A surface that sets nonpolar side chains beside charged ones poses a double problem: a binder must cover the greasy parts without stripping water from polar groups that it cannot then satisfy. This site, on a bacterial protein of the nuclear transport factor 2 family, is such a surface, assembled from strands, loops and a helical stretch. The structures and binding outcomes here are all computer predictions, and none is measured.

The target sequence is MQDAIAELEERLRQAMLASDVAALDELIADDLVFTLPTGALANKQMDLDAHRSGSEKLTAVKFLERQVQIYDKVAIVTVKTELAGTYEGENLTGTYRYTRVWAQPQGRWQIVAGHVSRVL

The starting binder, a 69-residue miniprotein, is SGRPPTEEEKIEARAYLYKVRFFLLPEFAAELQAILASGDAARLERFLKENGFPRVSPRLAEAIVEVAQ

Predicted starting complex, target first:
Amino acid sequence: MQDAIAELEERLRQAMLASDVAALDELIADDLVFTLPTGALANKQMDLDAHRSGSEKLTAVKFLERQVQIYDKVAIVTVKTELAGTYEGENLTGTYRYTRVWAQPQGRWQIVAGHVSRVL
Amino acid sequence: SGRPPTEEEKIEARAYLYKVRFFLLPEFAAELQAILASGDAARLERFLKENGFPRVSPRLAEAIVEVAQ
Repeated sequence: MQDAIAELEERLRQAMLASDVAALDELIADDLVFTLPTGALANKQMDLDAHRSGSEKLTAVKFLERQVQIYDKVAIVTVKTELAGTYEGENLTGTYRYTRVWAQPQGRWQIVAGHVSRVL
Repeated sequence: SGRPPTEEEKIEARAYLYKVRFFLLPEFAAELQAILASGDAARLERFLKENGFPRVSPRLAEAIVEVAQ
């Protein structure tokens, strides 16, 4: 079970780096609630649309210090994430810590909730 | 400008705002929210240029305040 979540987390990392909307659509639950570093809420459609934009490209997504806690059919993941990218020539970088909740609302593991904070 | 944003401009504005809300330092989040609520595109443009988004244009800032309503 921890191996299954680790594999899904690596699939997520690759999808973020590649802006692979089809993979993200499979990995993210339709009713996702996600809290951004500024405290704003985002949903699945907003996340997918950000990747579809075509004007942004992440150039690095690196997971560090990943921990997985399994509670029956729910997994809590925390992971320190180094992000880099560009938006029309602007360098956007930062170190963050994600908390992701994985569950099985349709009988397969999907991200149902999350929060990301900036690591200062 | 006095013209409303096109659908293409709105799509770009939403994606840009999402990225601002992700990458902006958290201590500036309340100021961002106040500017968006005001609808003041010129203030938004200056704020973004000062806070790590130097390529924002006046037209994009106008579209952002519109879609943030």

The binder lays its first helix across the site. Its Y18 lies against the target's helical stretch, its F22 rests among nonpolar and aromatic side chains on the strands, and its loop at positions 53 to 55 meets the target's E90. Every mutation is in the binder, and each mutant is built on and compared with the incumbent, the best design so far.

After L25Y, the binder is predicted to hold the target about as tightly as the incumbent does. In the loop after the first helix, tyrosine lies against the target's R118 just as leucine does. An aromatic ring can pair favorably with arginine, but no advantage emerges, even with a new hydrogen bond from binder K19 to the backbone of target A50. The starting design remains the incumbent.

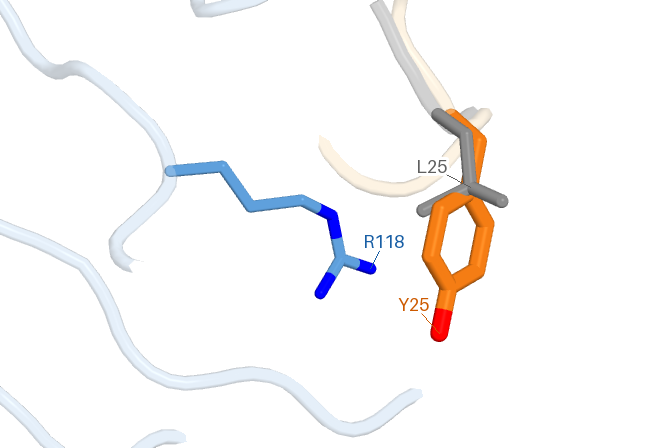
L25Y beside the target's R118, with the old side chain in gray, the new one in orange and target residues in blue. In every panel, a dashed line is a polar contact in that particular model; the discussion ignores those that don't recur across predictions.

For K10E/P54T, the forecast is a large loss in affinity. K10, in the first helix, has no steady target contact, while the loop residue P54 touches the target's E90. The mutant cannot be placed on the target with confidence. Either the charge reversal or the loss of proline's rigidity could be responsible, and neither mutation is kept.

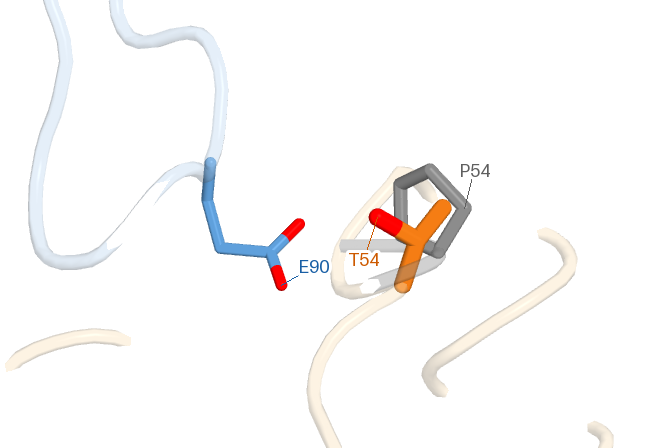
P54T and the target's E90.

With K19N, predicted binding is flat. The first-helix lysine forms a salt bridge with the target's E56 and a hydrogen bond to its S53. Asparagine gives up the charge, bonds to target S55 instead and still touches E56 and Y87. Binder Y16 and F53 also shift their contacts. The salt bridge appears dispensable, perhaps because water competes for it, and the incumbent stands.

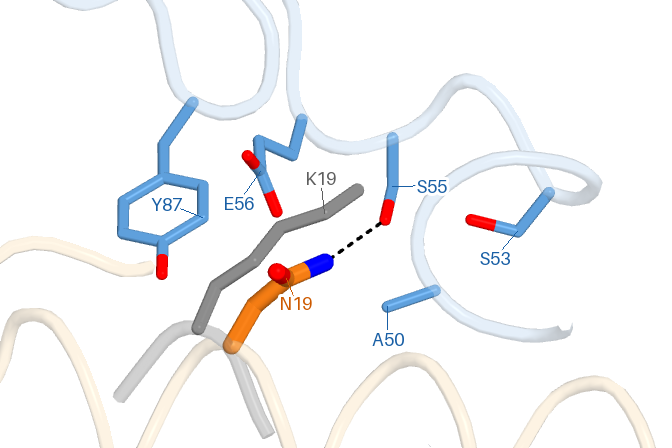
K19N among the target's A50, S53, S55, E56 and Y87.

After F22Y/F23L, the modelled binder holds the target more loosely. In the incumbent, F22 nestles among the target's L36, P37, L83, Y96, Y98 and V116, while F23 touches L92 and makes a backbone hydrogen bond with R118. The mutant has no reliable bound structure. Burying a hydroxyl in largely nonpolar surroundings could be costly, but the leucine may also contribute. Both are dropped.

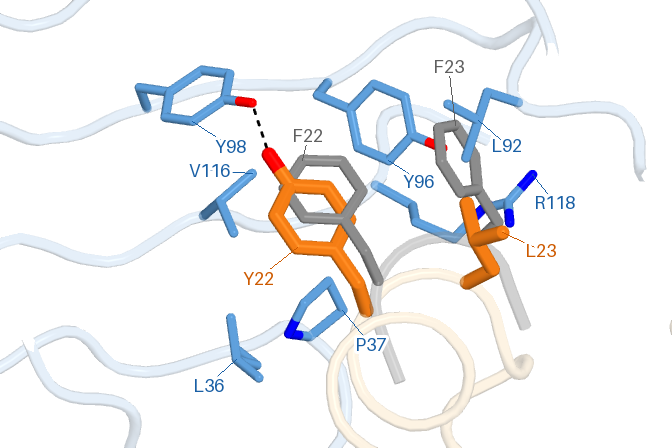
F22Y/F23L with the target's L36, P37, L92, Y96, Y98, V116 and R118.

The reading for Y18M/P54T is probably a large loss in affinity. Y18 spans the target's L36, A42, M46, D47 and A50 and hydrogen-bonds to D47. Methionine offers neither the flat ring nor the hydroxyl, and the loop facing target E90 loses its proline at the same time. No dependable complex is predicted, the blame cannot be divided, and the mutant is discarded.

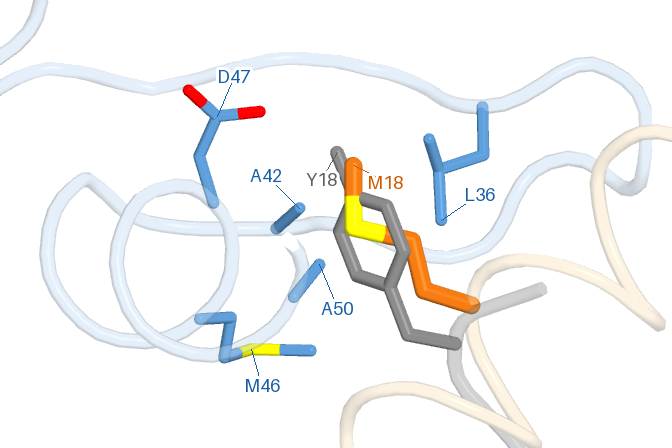
Y18M against the target's L36, A42, M46, D47 and A50.

With Y18M/L25P, computed binding is down. The tyrosine ring is again removed, and the leucine beside the target's R118 becomes a proline, which restricts the backbone. The binder's placement is again uncertain. Losses with different partner mutations cast suspicion on Y18M without isolating it, and the incumbent is unchanged.

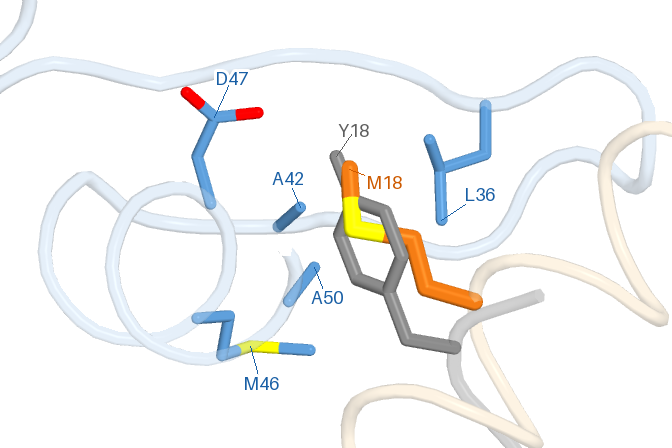
Y18M with the target's L36, A42, M46, D47 and A50.

After F22M/F53G, the binder is expected to grip less tightly than the incumbent. A flexible chain replaces the ring lodged by the target's L36, Y96 and V116, and glycine removes the loop side chain that touches its E90 and L92. The prediction settles on no clear arrangement. Lost aromatic surface and a looser loop are both plausible causes, and neither mutation goes forward.

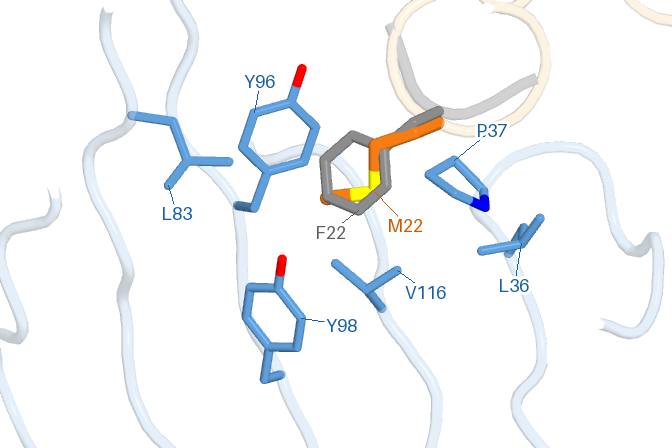
F22M among the target's L36, P37, L83, Y96, Y98 and V116.

For R21Y/A29M, the prediction is a probable gain in affinity. Y21 keeps the backbone hydrogen bond to the target's T38 and the contact with A40, and its ring also reaches M46. M29, in the second helix, meets T38 as alanine does, but with a longer side chain. Elsewhere, binder I11 and R14 engage target D49, the arginine through a salt bridge, and R14 also touches Q45. Binder Y16 loses its hydrogen bond to target E90, and F22 draws away from target L83 and Y98. Broader nonpolar coverage may explain the gain, though neither mutation can claim it alone. This mutant becomes the incumbent.

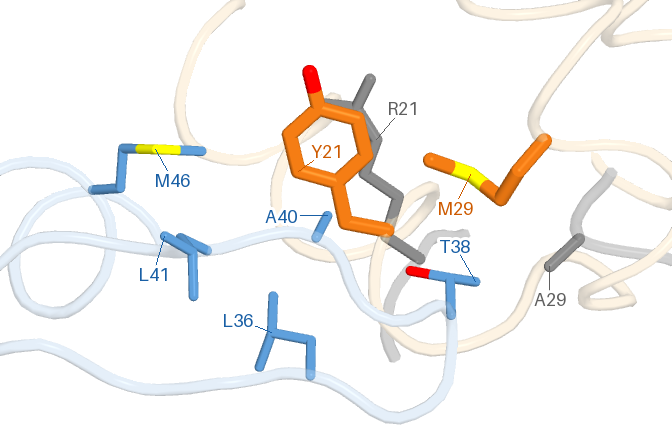
R21Y/A29M with the target's L36, T38, A40, L41 and M46.

With Y18F/R55N, predicted binding is sharply down. Phenylalanine keeps the ring at position 18 but lacks the hydroxyl that can bond to the target's D47. Asparagine shortens and neutralizes the binder's R55, which in the incumbent hydrogen-bonds to the backbone of target E88. With no trustworthy model of the complex, either change could account for the loss. Both are set aside.

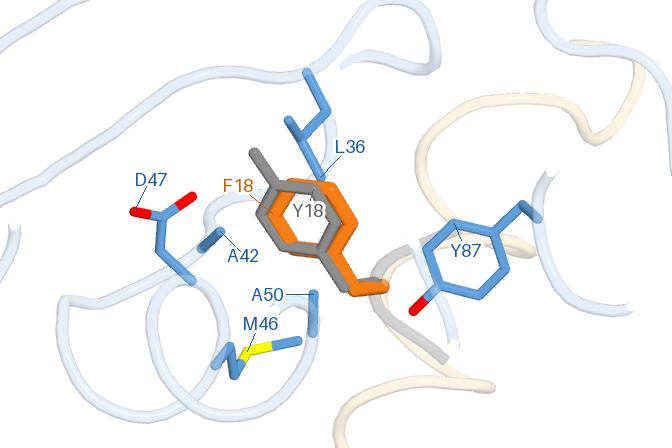
Y18F beside the target's L36, A42, M46, D47, A50 and Y87.

After I11V, the modelled grip is about as tight as the incumbent's. Isoleucine in the first helix touches the target's D49 and R52, whereas valine, one carbon smaller, reaches only D49. That extra nonpolar contact with a charged residue seems to be worth little. The incumbent keeps I11.

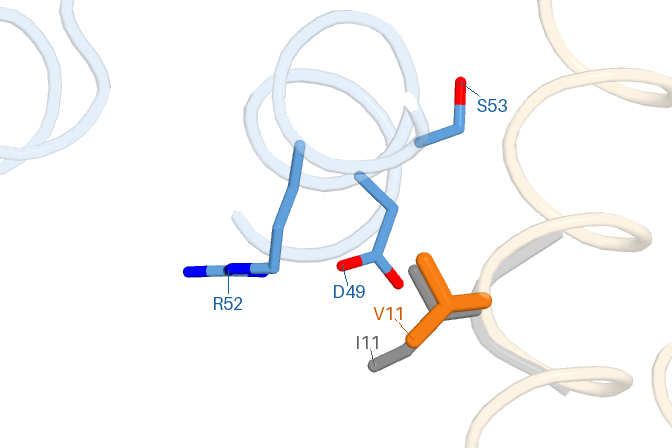
I11V near the target's D49, R52 and S53.

The forecast for Y16V is a probable gain in affinity. The first-helix tyrosine rests against the target's Y87, which valine only grazes, and binder Y18 loses its hydrogen bond to target D47. These contacts do not explain the improvement, although removing a bulky ring may let the helix settle more comfortably. V16 joins the incumbent.

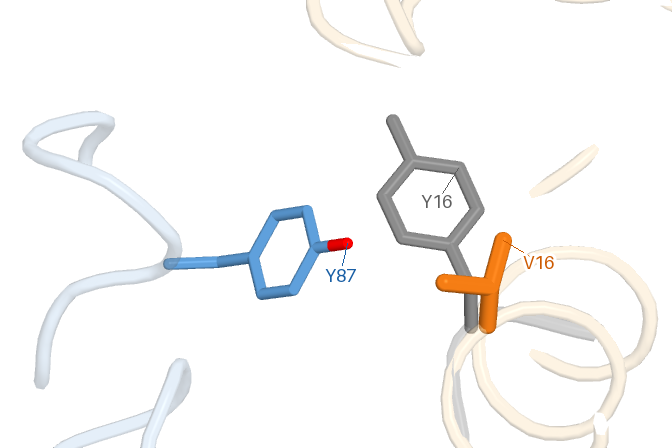
Y16V and the target's Y87.

With V16L, computed binding is flat. Leucine restores the packing against the target's Y87 to no evident benefit. Taken together, the variants suggest that this position suits an aliphatic side chain better than tyrosine, whether or not it reaches Y87. Valine stays.

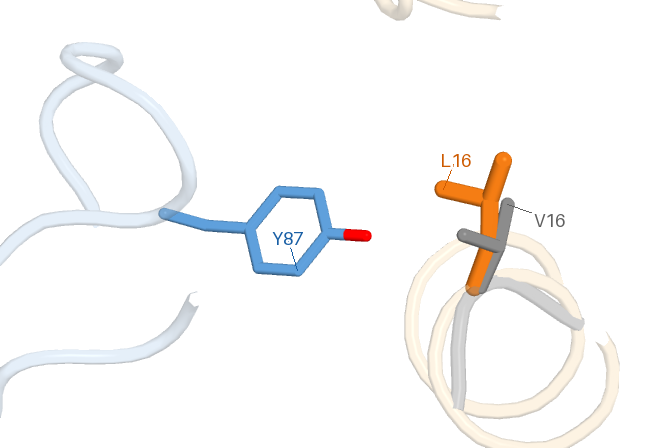
V16L beside the target's Y87.

After K19R/F23V, the binder is predicted to hold on more tightly than the incumbent. K19 touches the target's E56 and Y87, while arginine lies against Y87 and L92. Valine at position 23 gives up phenylalanine's contact with L92 and has no steady partner. The smaller residue may make room for the long arginine to take over that surface, but their contributions are not separated. Both mutations pass into the incumbent.

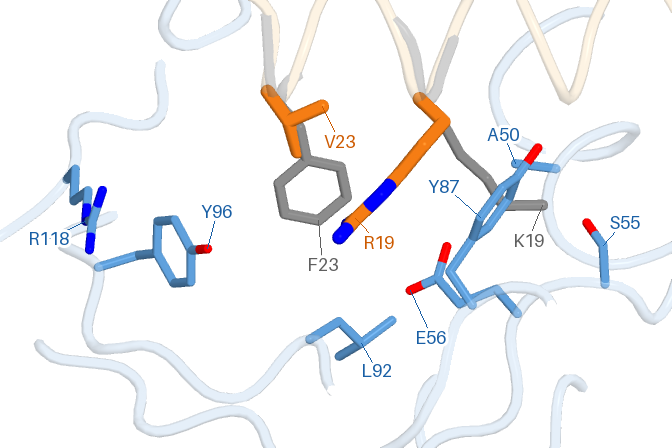
K19R/F23V with the target's A50, S55, E56, Y87, L92, Y96 and R118.

For P54T alone, the prediction is a probable loss in affinity. In this background neither proline nor threonine touches the target steadily, so direct contacts offer no explanation. Proline may instead hold the loop in a shape that presents the binder's F53 and R55 to the target. This substitution may also have contributed to the earlier losses that include it. P54 is retained.

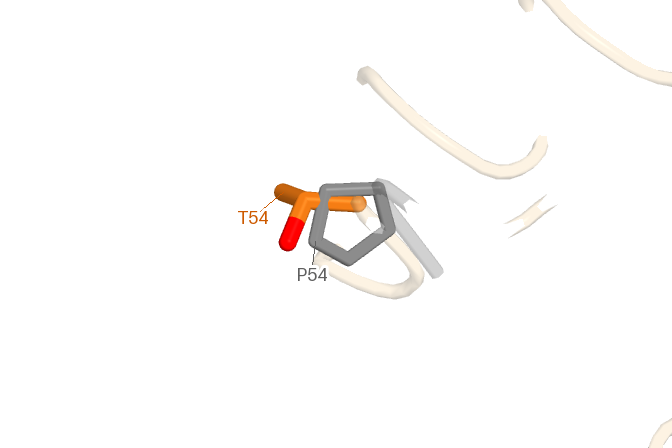
P54T, with no target residue close enough to be drawn.

With A41P/P54T, predicted binding is down. Position 41, in the third helix, makes no steady target contact before or after, and proline there could disturb the helix. T54 brushes the target's E90 and binder R19 gains a salt bridge to target E56, yet these do not rescue the mutant. Since P54T is unfavorable alone, the effect of A41P remains unknown. Neither is adopted.

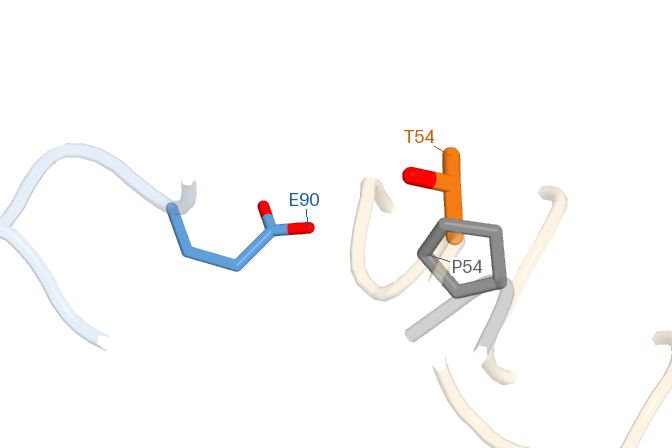
P54T near the target's E90.

After I64V/E66D, the binder is expected to hold about as tightly as the incumbent. Both fourth-helix side chains shorten by a carbon while keeping their character, and neither position engages the target in either form. The incumbent stands.

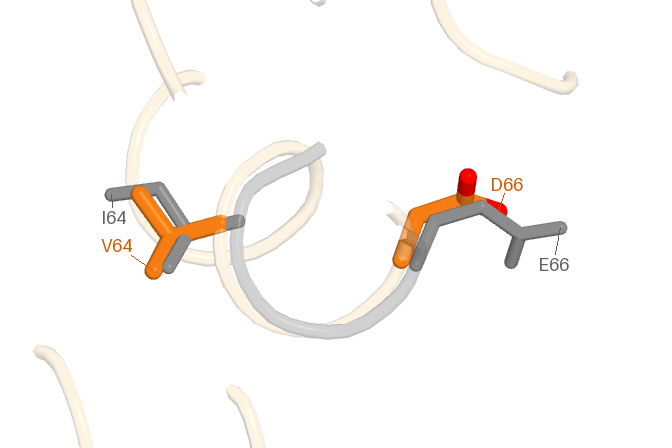
I64V/E66D, with no target residue near enough to be shown.

The reading for L25R/V65I is probably no real difference in affinity. L25 no longer has a steady target contact, arginine finds none, and position 65 in the fourth helix likewise has none. Binder R19 trades its packing on the target's L92 for a salt bridge with E56, an apparently even exchange. The mutations are not kept.

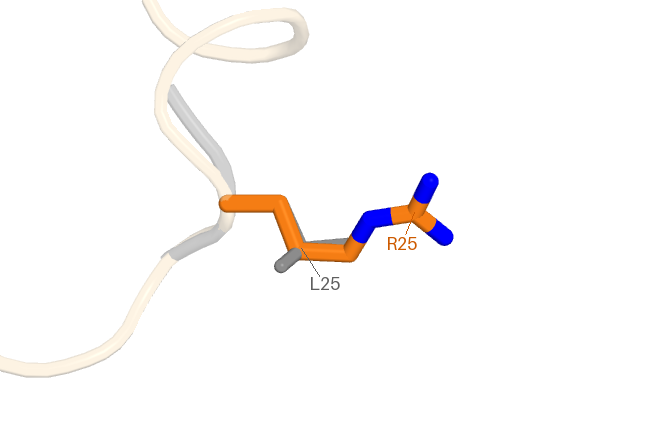
L25R, with no target residue close enough to be drawn.

With A37E, modelled binding is flat. Neither side chain at this second-helix position makes steady contact with the target, so the added charge presumably faces water. The incumbent keeps its alanine.

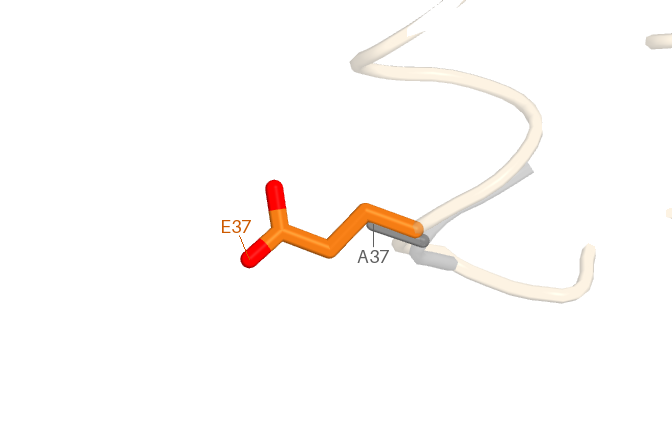
A37E, with no target residue near enough to be shown.

After P54T/E66D, the predicted hold is looser than the incumbent's. Neither position touches the target steadily, and a salt bridge from binder R19 to target E56 again appears without a net gain. Because E66D is tolerated alongside I64V and P54T is unfavorable alone, the lost proline is the likelier cause. The mutant is discarded.

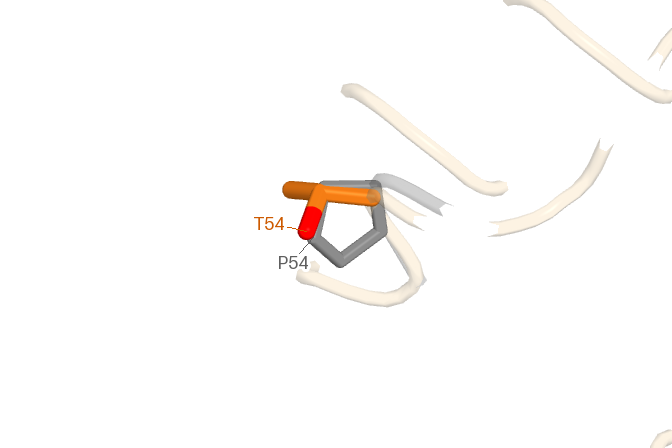
P54T, with no target residue close enough to be drawn.

The best design overall carries Y16V/K19R/R21Y/F23V/A29M. It has a confidently modelled interface and is predicted to bind far better than the starting design.

Its sequence is SGRPPTEEEKIEARAVLYRVYFVLLPEFMAELQAILASGDAARLERFLKENGFPRVSPRLAEAIVEVAQ

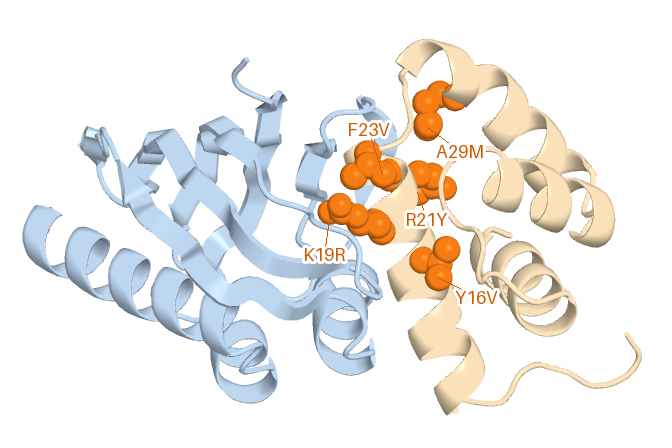
The whole final complex, with the target in pale blue, the binder in pale orange and side chains that differ from the start as orange spheres.

The predictions favor a binder whose first helix presents an aromatic core. Y18 covers the target's L36, A42 and helical stretch, Y21 lies on its L36, A40 and M46 while bonding through the backbone to T38, and F22 meets its L36, P37, Y96 and V116. Every mutant that replaces Y18 or F22 fares worse, so both are prudent to keep, although neither is changed alone. Tyrosine at 21 is favored together with methionine at 29, which rests on target T38.

Around this core, the models favor an aliphatic residue over tyrosine at 16, and arginine at 19 paired with valine at 23, so that the arginine covers the target's Y87 and L92. Binder R14 supplies a positive charge opposite target D49, and position 11 accepts isoleucine or valine. In the binder's loop, F53 offers a ring to target Y87 and R55 a hydrogen bond to the backbone of target E88. A salt bridge to target E56 brings no evident advantage, nor do the substitutions tried at 25, 37 and 64 to 66. The clearest change to avoid is threonine in place of P54, which lowers predicted binding even where the proline makes no steady contact with the target.